# Fitting a nanobody to a YwqK family antitoxin

The binder covers a patch of strands and loops where exposed hydrophobic side chains lie among charged ones. This surface belongs to a YwqK family toxin-antitoxin system antitoxin from Myxococcia, and the sequence may represent just one domain. The binder is a 117-residue nanobody.

Target: MARWLSLLALAALIGCDKDCPPGTTLFKGRDKLVGRHVEVCARNGSIGRHGLYKEFYDSAGKHLARKGEYKEDQPFGLFVTYDAKGKVDAVECFDATGKRVWKDGKAKDETAGGRACL

Starting binder: EVQLVESGGGLVQTGGSLRLSCTASGSTISTYAMGWYRQVPGTQYELVAGISTDGSTNYEDSVKGRFTISRDNAKNTLYLQMNSLKPEDTGMYYCAGKSSRRGELSWGQGTQVTVSS

Every structure and outcome here is computed, not measured. Numbering runs sequentially along each chain, without a special antibody scheme.

At the start, the binder's framework residues Tyr37, Tyr45, Leu47, Tyr94 and Trp107 lie across target Asp31 to Leu33, Ile47, Arg49 and Asp73. Its CDR loops reach target Phe27, Lys28, Ala42 and Gly45 to Ile47. Each candidate adds swaps to the baseline, the best design so far, and is compared with it.

## The CDR3 and CDR2 loops

Problem: How do G103R and E104L together affect recognition of the target?

Solution: Predicted recognition suffers greatly. In CDR3, Gly103 makes a backbone hydrogen bond with target Lys28, while Glu104 only grazes Phe27 and Lys28. The candidate has no reliable pose. Adding positive charge and removing negative charge beside a lysine may be unfavorable, but neither swap is tested alone.

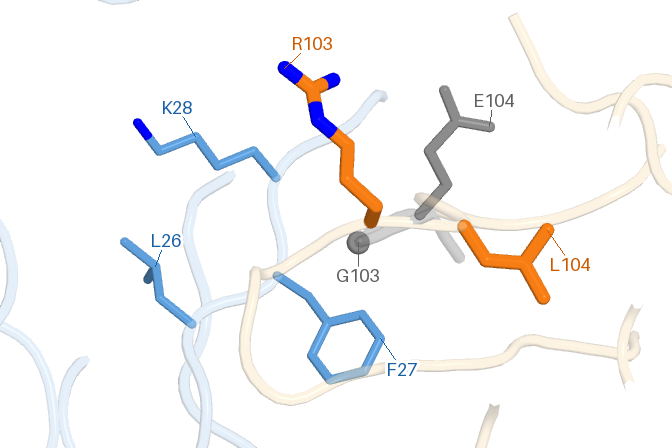
G103R and E104L near target Leu26, Phe27 and Lys28, with old side chains gray, new ones orange and target residues blue. Throughout, dashed lines are the polar contacts of just the one model drawn; the text follows the consensus of the predictions, so the two can differ.

Problem: Is binding preserved with K98F and G103E?

Solution: No, predicted binding is reduced. In CDR3, Lys98 rests against target Phe27, Ala42 and Ile47 and hydrogen-bonds to the Ile47 backbone. A phenylalanine side chain cannot make that bond. With Gly103 also replaced, the model finds no dependable placement, and the blame cannot be divided.

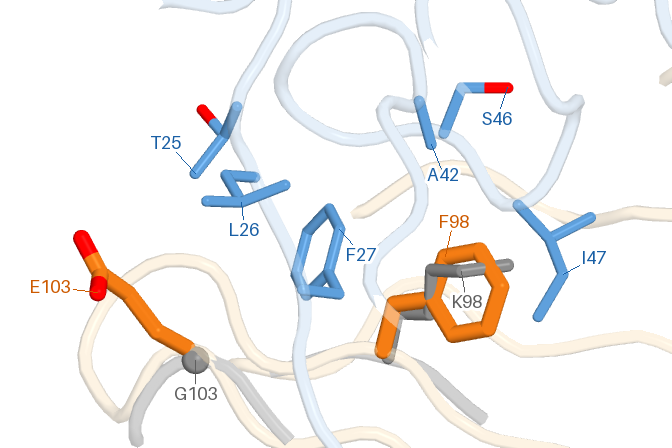
K98F and G103E near target Phe27, Ala42 and Ile47.

Problem: Do S52V and L105I damage the interface?

Solution: Yes, binding likely suffers badly. Ser52 in CDR2 brushes target Gly45 and Ser46, and Leu105 in CDR3 brushes Lys28, Arg30, Val38 and Val40. Both replacements branch close to the backbone, which may be awkward here. No convincing pose emerges, and such light original contacts do not explain so large a loss.

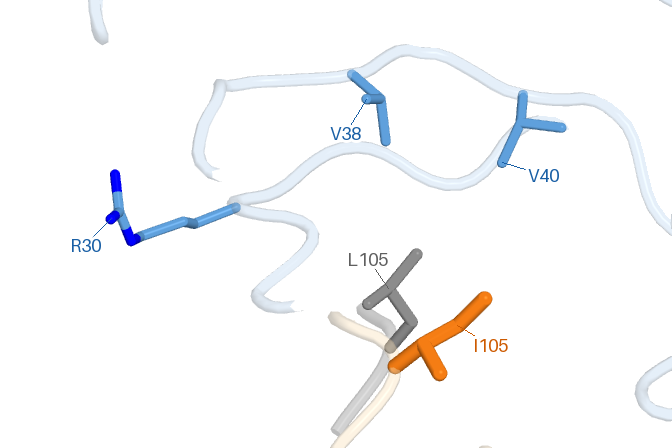
L105I near target Arg30, Val38 and Val40.

## Around target Gly45 and Ile47

Problem: Would T53H bind better or worse than the baseline?

Solution: Worse, by prediction. Thr53 in CDR2 sits against target Gly45, and their backbones share a hydrogen bond. Histidine keeps only a faint touch. Binder Tyr37 gains contact with Ile47 but loses its bond to Asp73, while binder Tyr94 and Lys98 leave Lys32 and Ala42, respectively. A ring may fit this close approach less well than threonine.

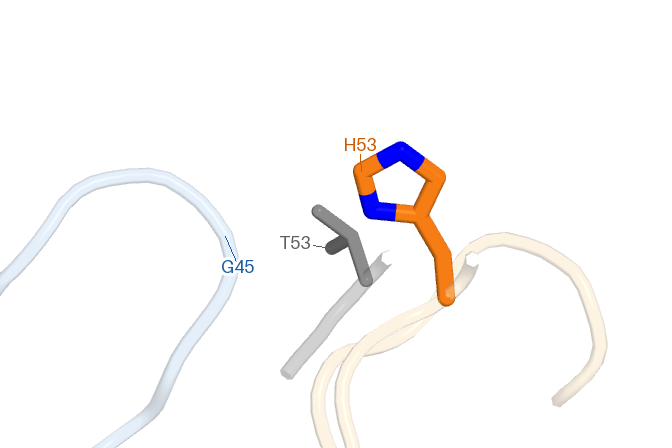
T53H beside target Gly45.

Problem: Does K98Y undermine what the baseline does well?

Solution: Yes, it undermines predicted binding, leaving no trustworthy pose. This swap isolates position 98. Lysine offers a flexible hydrocarbon stem to target Phe27, Ala42 and Ile47, along with a charged tip able to bond to backbone. A rigid aromatic ring probably cannot do both jobs in the same space.

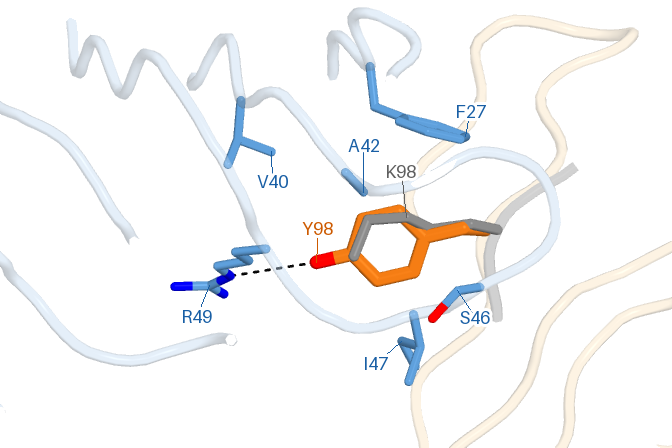
K98Y among target Phe27, Ala42, Ser46 and Ile47.

Problem: Are T53Y and L105I a help, a hindrance or neither?

Solution: A hindrance to predicted binding. Tyr53 keeps threonine's backbone bond and packing with target Gly45, but Ile105 loses leucine's light contacts. Binder Tyr37 gains Ile47, and binder Tyr94 loses Lys32. Keeping the Gly45 bond is evidently not enough, though either swap could be responsible.

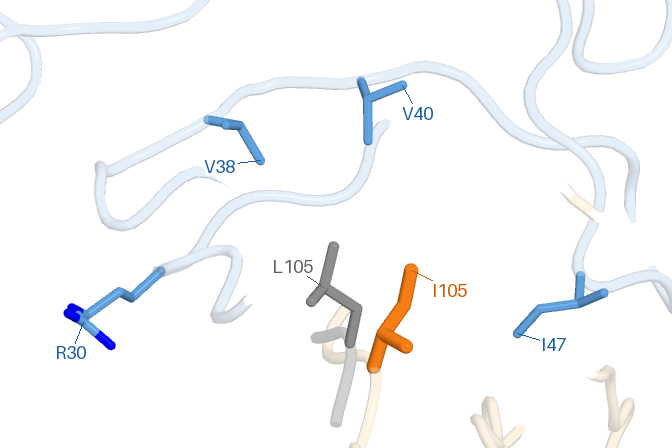
L105I near target Arg30, Val38, Val40 and Ile47.

Problem: What do G50M and G97Y do to recognition?

Solution: Predicted recognition falls sharply. Gly50 in CDR2 and Gly97 in CDR3 each just reach target Ile47. With two large side chains added, the binder has no settled placement. Together they may crowd the space that the isoleucine occupies.

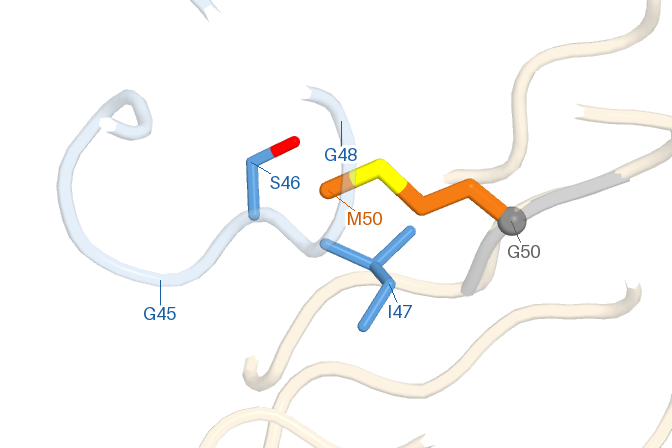
G50M near target Ser46, Ile47 and Gly48, with the candidate laid onto the baseline's pose.

## CDR3 beside target Phe27 and Lys28

Problem: Is binding preserved with G103V and L105A?

Solution: No, predicted binding is greatly reduced, with no reliable pose. Valine restricts the backbone where Gly103 bonds to target Lys28, and alanine removes most of a leucine that skims Val38 and Val40. Either change might unsettle CDR3.

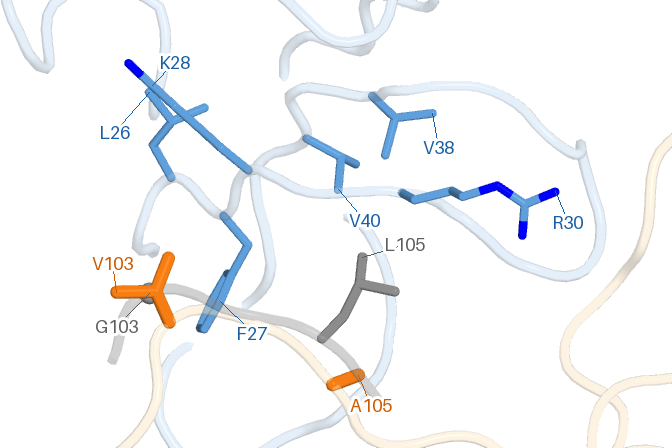
G103V and L105A near target Phe27, Lys28, Val38 and Val40.

Problem: Do K98F and G103P damage the interface?

Solution: Yes, binding likely suffers severely, and no clear pose remains. Phenylalanine again removes the lysine tip that reaches the target's Ile47 backbone. Proline stiffens the loop and lacks a backbone NH, which may disturb the pairing with target Lys28. The loss exceeds that of K98F with G103E, suggesting that proline is the less suitable partner.

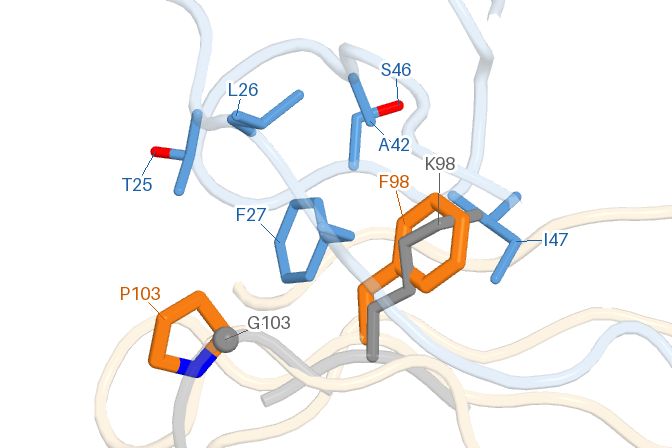
K98F and G103P near target Leu26, Phe27, Ala42 and Ile47.

## Along the target's Gly45 loop

Problem: Would S52Y bind better or worse than the baseline?

Solution: Far worse, by prediction. Ser52 makes only glancing contact with target Gly45 and Ser46, yet tyrosine alone leaves the model unable to place the binder convincingly. The site probably has little room. A light contact does not imply an empty pocket.

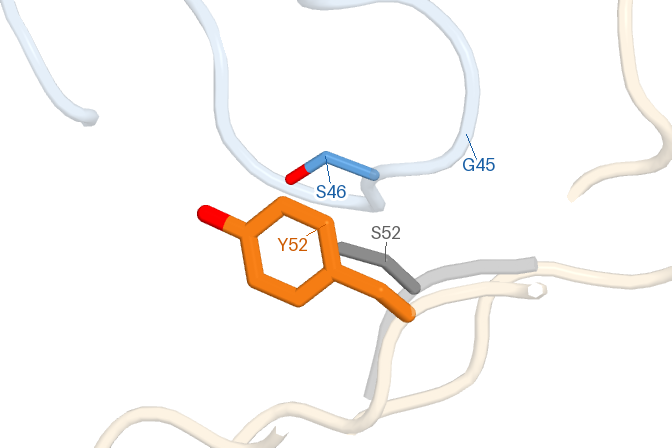
S52Y beside target Gly45 and Ser46.

Problem: Do S100F and G103D undermine the baseline?

Solution: No, predicted binding keeps pace, and the baseline stays. In CDR3, Ser100 only skims target Phe27, whereas Phe100 spreads over Thr25, Phe27 and Arg43 through Ser46. Asp103 gives up the backbone bond to Lys28 and merely brushes Thr25 through Lys28. The new packing may offset the lost bond, so Gly103 is not indispensable in every setting.

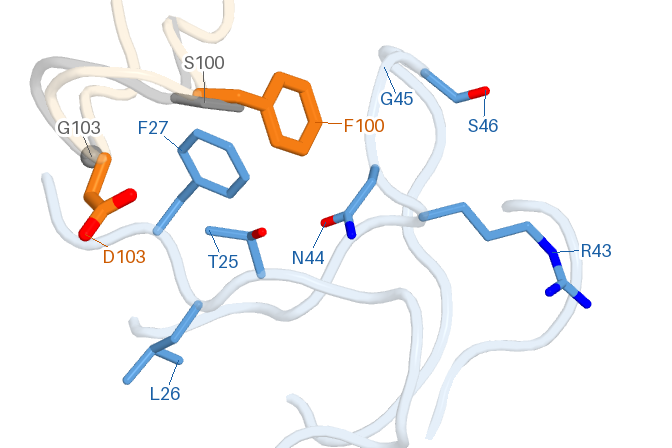
S100F and G103D near target Thr25, Phe27 and Arg43 through Ser46.

Problem: What is the verdict on S52P with T53I?

Solution: A major predicted hindrance, with no dependable pose. The original serine and threonine lie along target Gly45 and Ser46, with Thr53 bonded to the Gly45 backbone. The swaps remove both hydroxyls and constrain CDR2, which may spoil that fit.

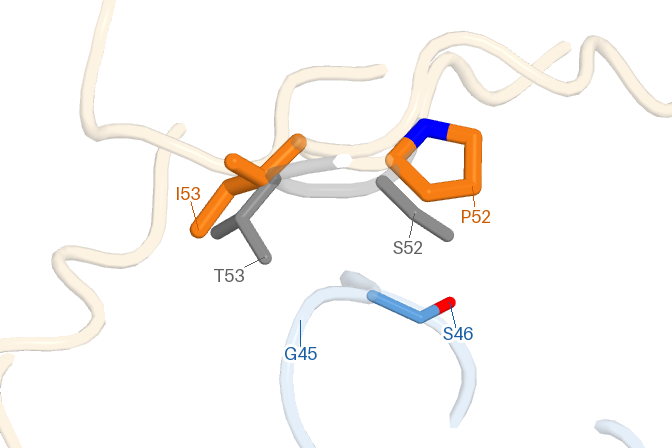
S52P and T53I beside target Gly45 and Ser46.

## Target Ile47 and the surrounding loops

Problem: How do M34L and G50N affect recognition?

Solution: Predicted recognition improves, and this candidate becomes the baseline. Leu34 in CDR1 grazes target Ile47, as methionine does. Asn50 goes beyond glycine's faint touch, packing against Ile47 and hydrogen-bonding to Asp73. A compact amide plausibly suits this boundary between hydrophobic and acidic groups, although the swaps are not separated.

The pose also shifts. Binder Tyr37 gains Ile47, Tyr45 gains Val34, and Thr53 adds a bond to the Gly45 backbone. Binder Ala33 and Leu47 stop packing on Ile47, and Tyr94 leaves Lys32.

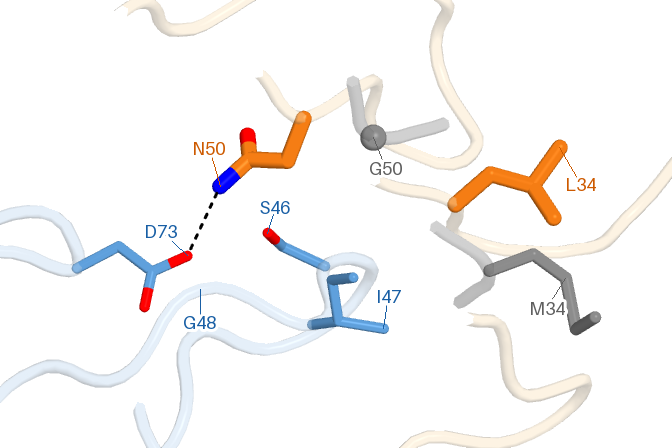
G50N and M34L near target Ile47 and Asp73.

Problem: Is binding preserved with S52E and R101L?

Solution: No, predicted binding drops steeply. Glu52 presses on target Ser46 more than serine does, but Leu101 in CDR3 loses arginine's hydrogen bonds to Thr25 and Asn44 and finds no lasting contact. Binder Tyr45 gains packing on Asp31 and Leu47 regains Ile47, while Tyr37 loses Asp73 and Tyr45 loses Val34. Crowding at position 52 would fit the earlier candidates, but it is not isolated here.

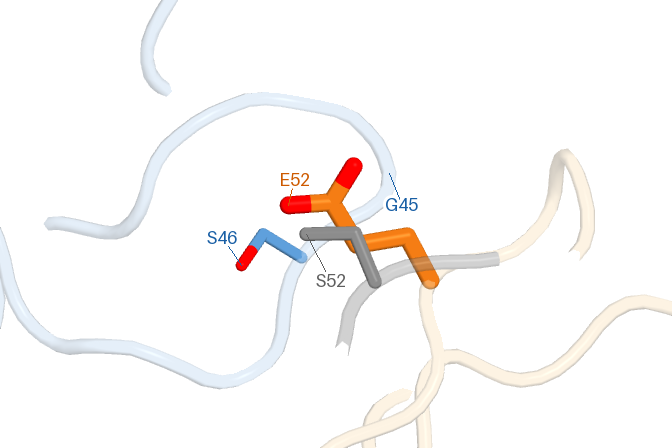
S52E beside target Gly45 and Ser46.

Problem: Does A96M damage the interface?

Solution: Yes, binding likely suffers heavily. At the base of CDR3, Ala96 lightly meets target Ile47. Methionine packs against it, but the pose shifts. Binder Tyr37, Tyr45 and Leu47 gain contacts with Leu33, Lys32 and Ile47, respectively, while Tyr37 loses its hold on Asp73 and Tyr45 its bond to Asp31. The longer side chain seems to gain local packing by displacing the framework.

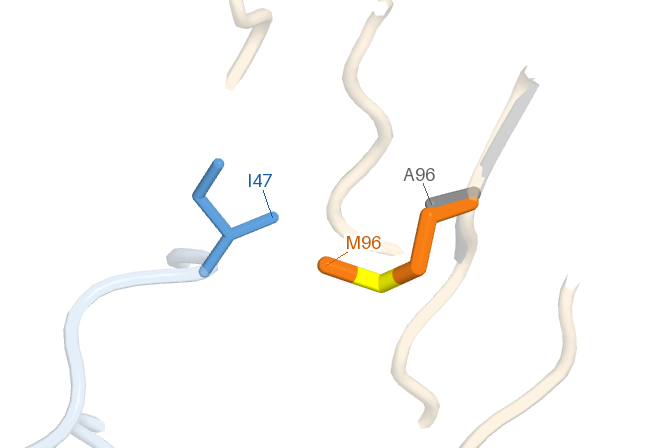
A96M beside target Ile47, with the old binder laid onto the new pose.

Problem: Would T28S with R101S bind better or worse than the baseline?

Solution: Better, by prediction, and both swaps carry forward. Position 28 in CDR1 has no stable target contact before or after. Ser101 gives up arginine's bonds to target Thr25 and Asn44 and simply rests against Thr25. The contacts do not explain the gain, but they suggest that those bonds are dispensable.

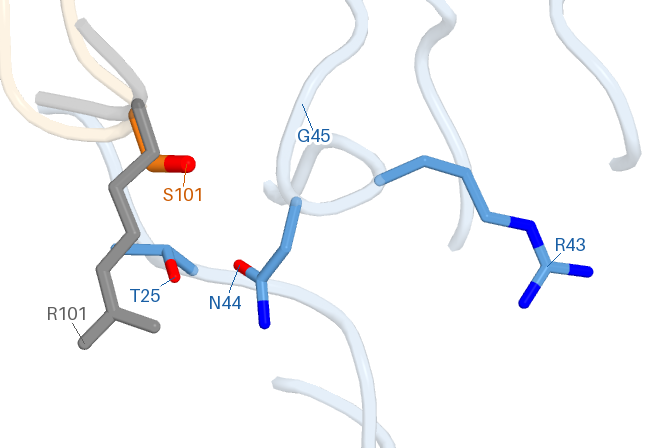
R101S near target Thr25, Arg43 and Asn44.

Problem: Does L105V undermine what the baseline does well?

Solution: No, it builds on the baseline's predicted binding and is kept. Leu105 now packs on target Ile47, and valine retains that contact. Binder Ala33 regains Ile47, and Lys98 gains a bond to the Ser46 backbone. Binder Tyr45 loses its bond to Asp31, and Ser101 and Arg102 leave Thr25. In this pose, the shorter hydrophobic side chain may let its neighbors settle around Ile47.

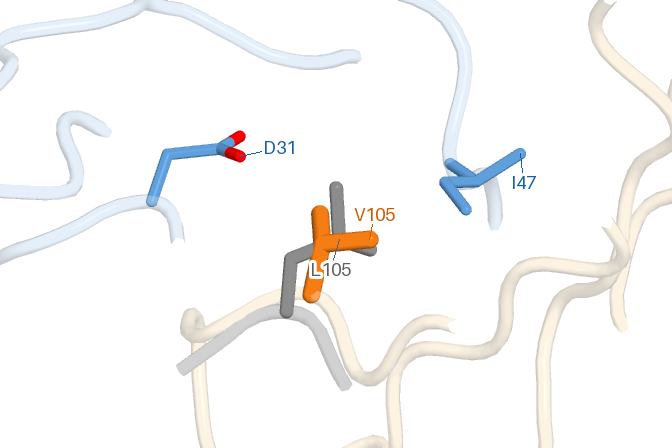
L105V near target Asp31 and Ile47.

## What this target wants from a binder

The best design carries T28S, M34L, G50N, R101S and L105V. It is predicted to bind far better than the starting nanobody, with a confidently modelled interface.

Final binder: EVQLVESGGGLVQTGGSLRLSCTASGSSISTYALGWYRQVPGTQYELVANISTDGSTNYEDSVKGRFTISRDNAKNTLYLQMNSLKPEDTGMYYCAGKSSSRGEVSWGQGTQVTVSS

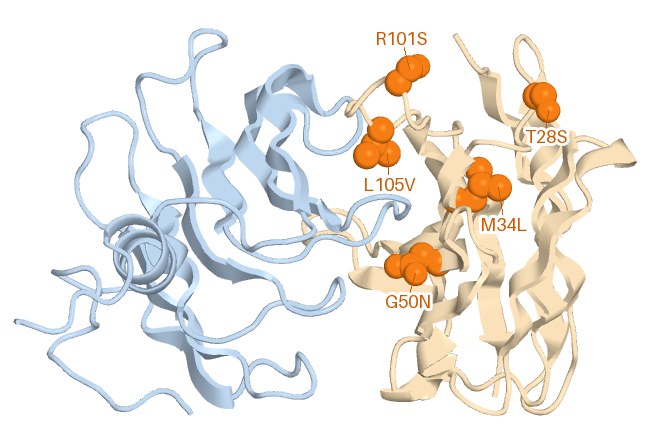
The final complex, with the target pale blue, the binder pale orange and side chains that differ from the start as orange spheres.

The predictions favor a close fit around target Ile47, supplied by binder Ala33, Tyr37, Asn50, Lys98 and Val105. Position 98 suits a long, flexible hydrogen-bond donor, and position 105 suits valine in the final pose. Next door, target Asp73 takes hydrogen bonds from Tyr37 and the compact amide of Asn50.

Along target Gly45 and Ser46, the models favor small hydroxyl-bearing residues at binder positions 52 and 53. The framework aromatics Tyr45, Tyr94 and Trp107 cover target Leu33, with Tyr45 bonding to Arg49 and Trp107 to Asp31, though no swap tests them.

The predictions argue against tyrosine at binder position 52, rings at 53 or 98, methionine at 96, and bulky residues at 50 and 97 together. Replacing Gly103 brings no gain in any pairing tried. Added packing deserves caution whenever it costs the binder its hold on target Asp73.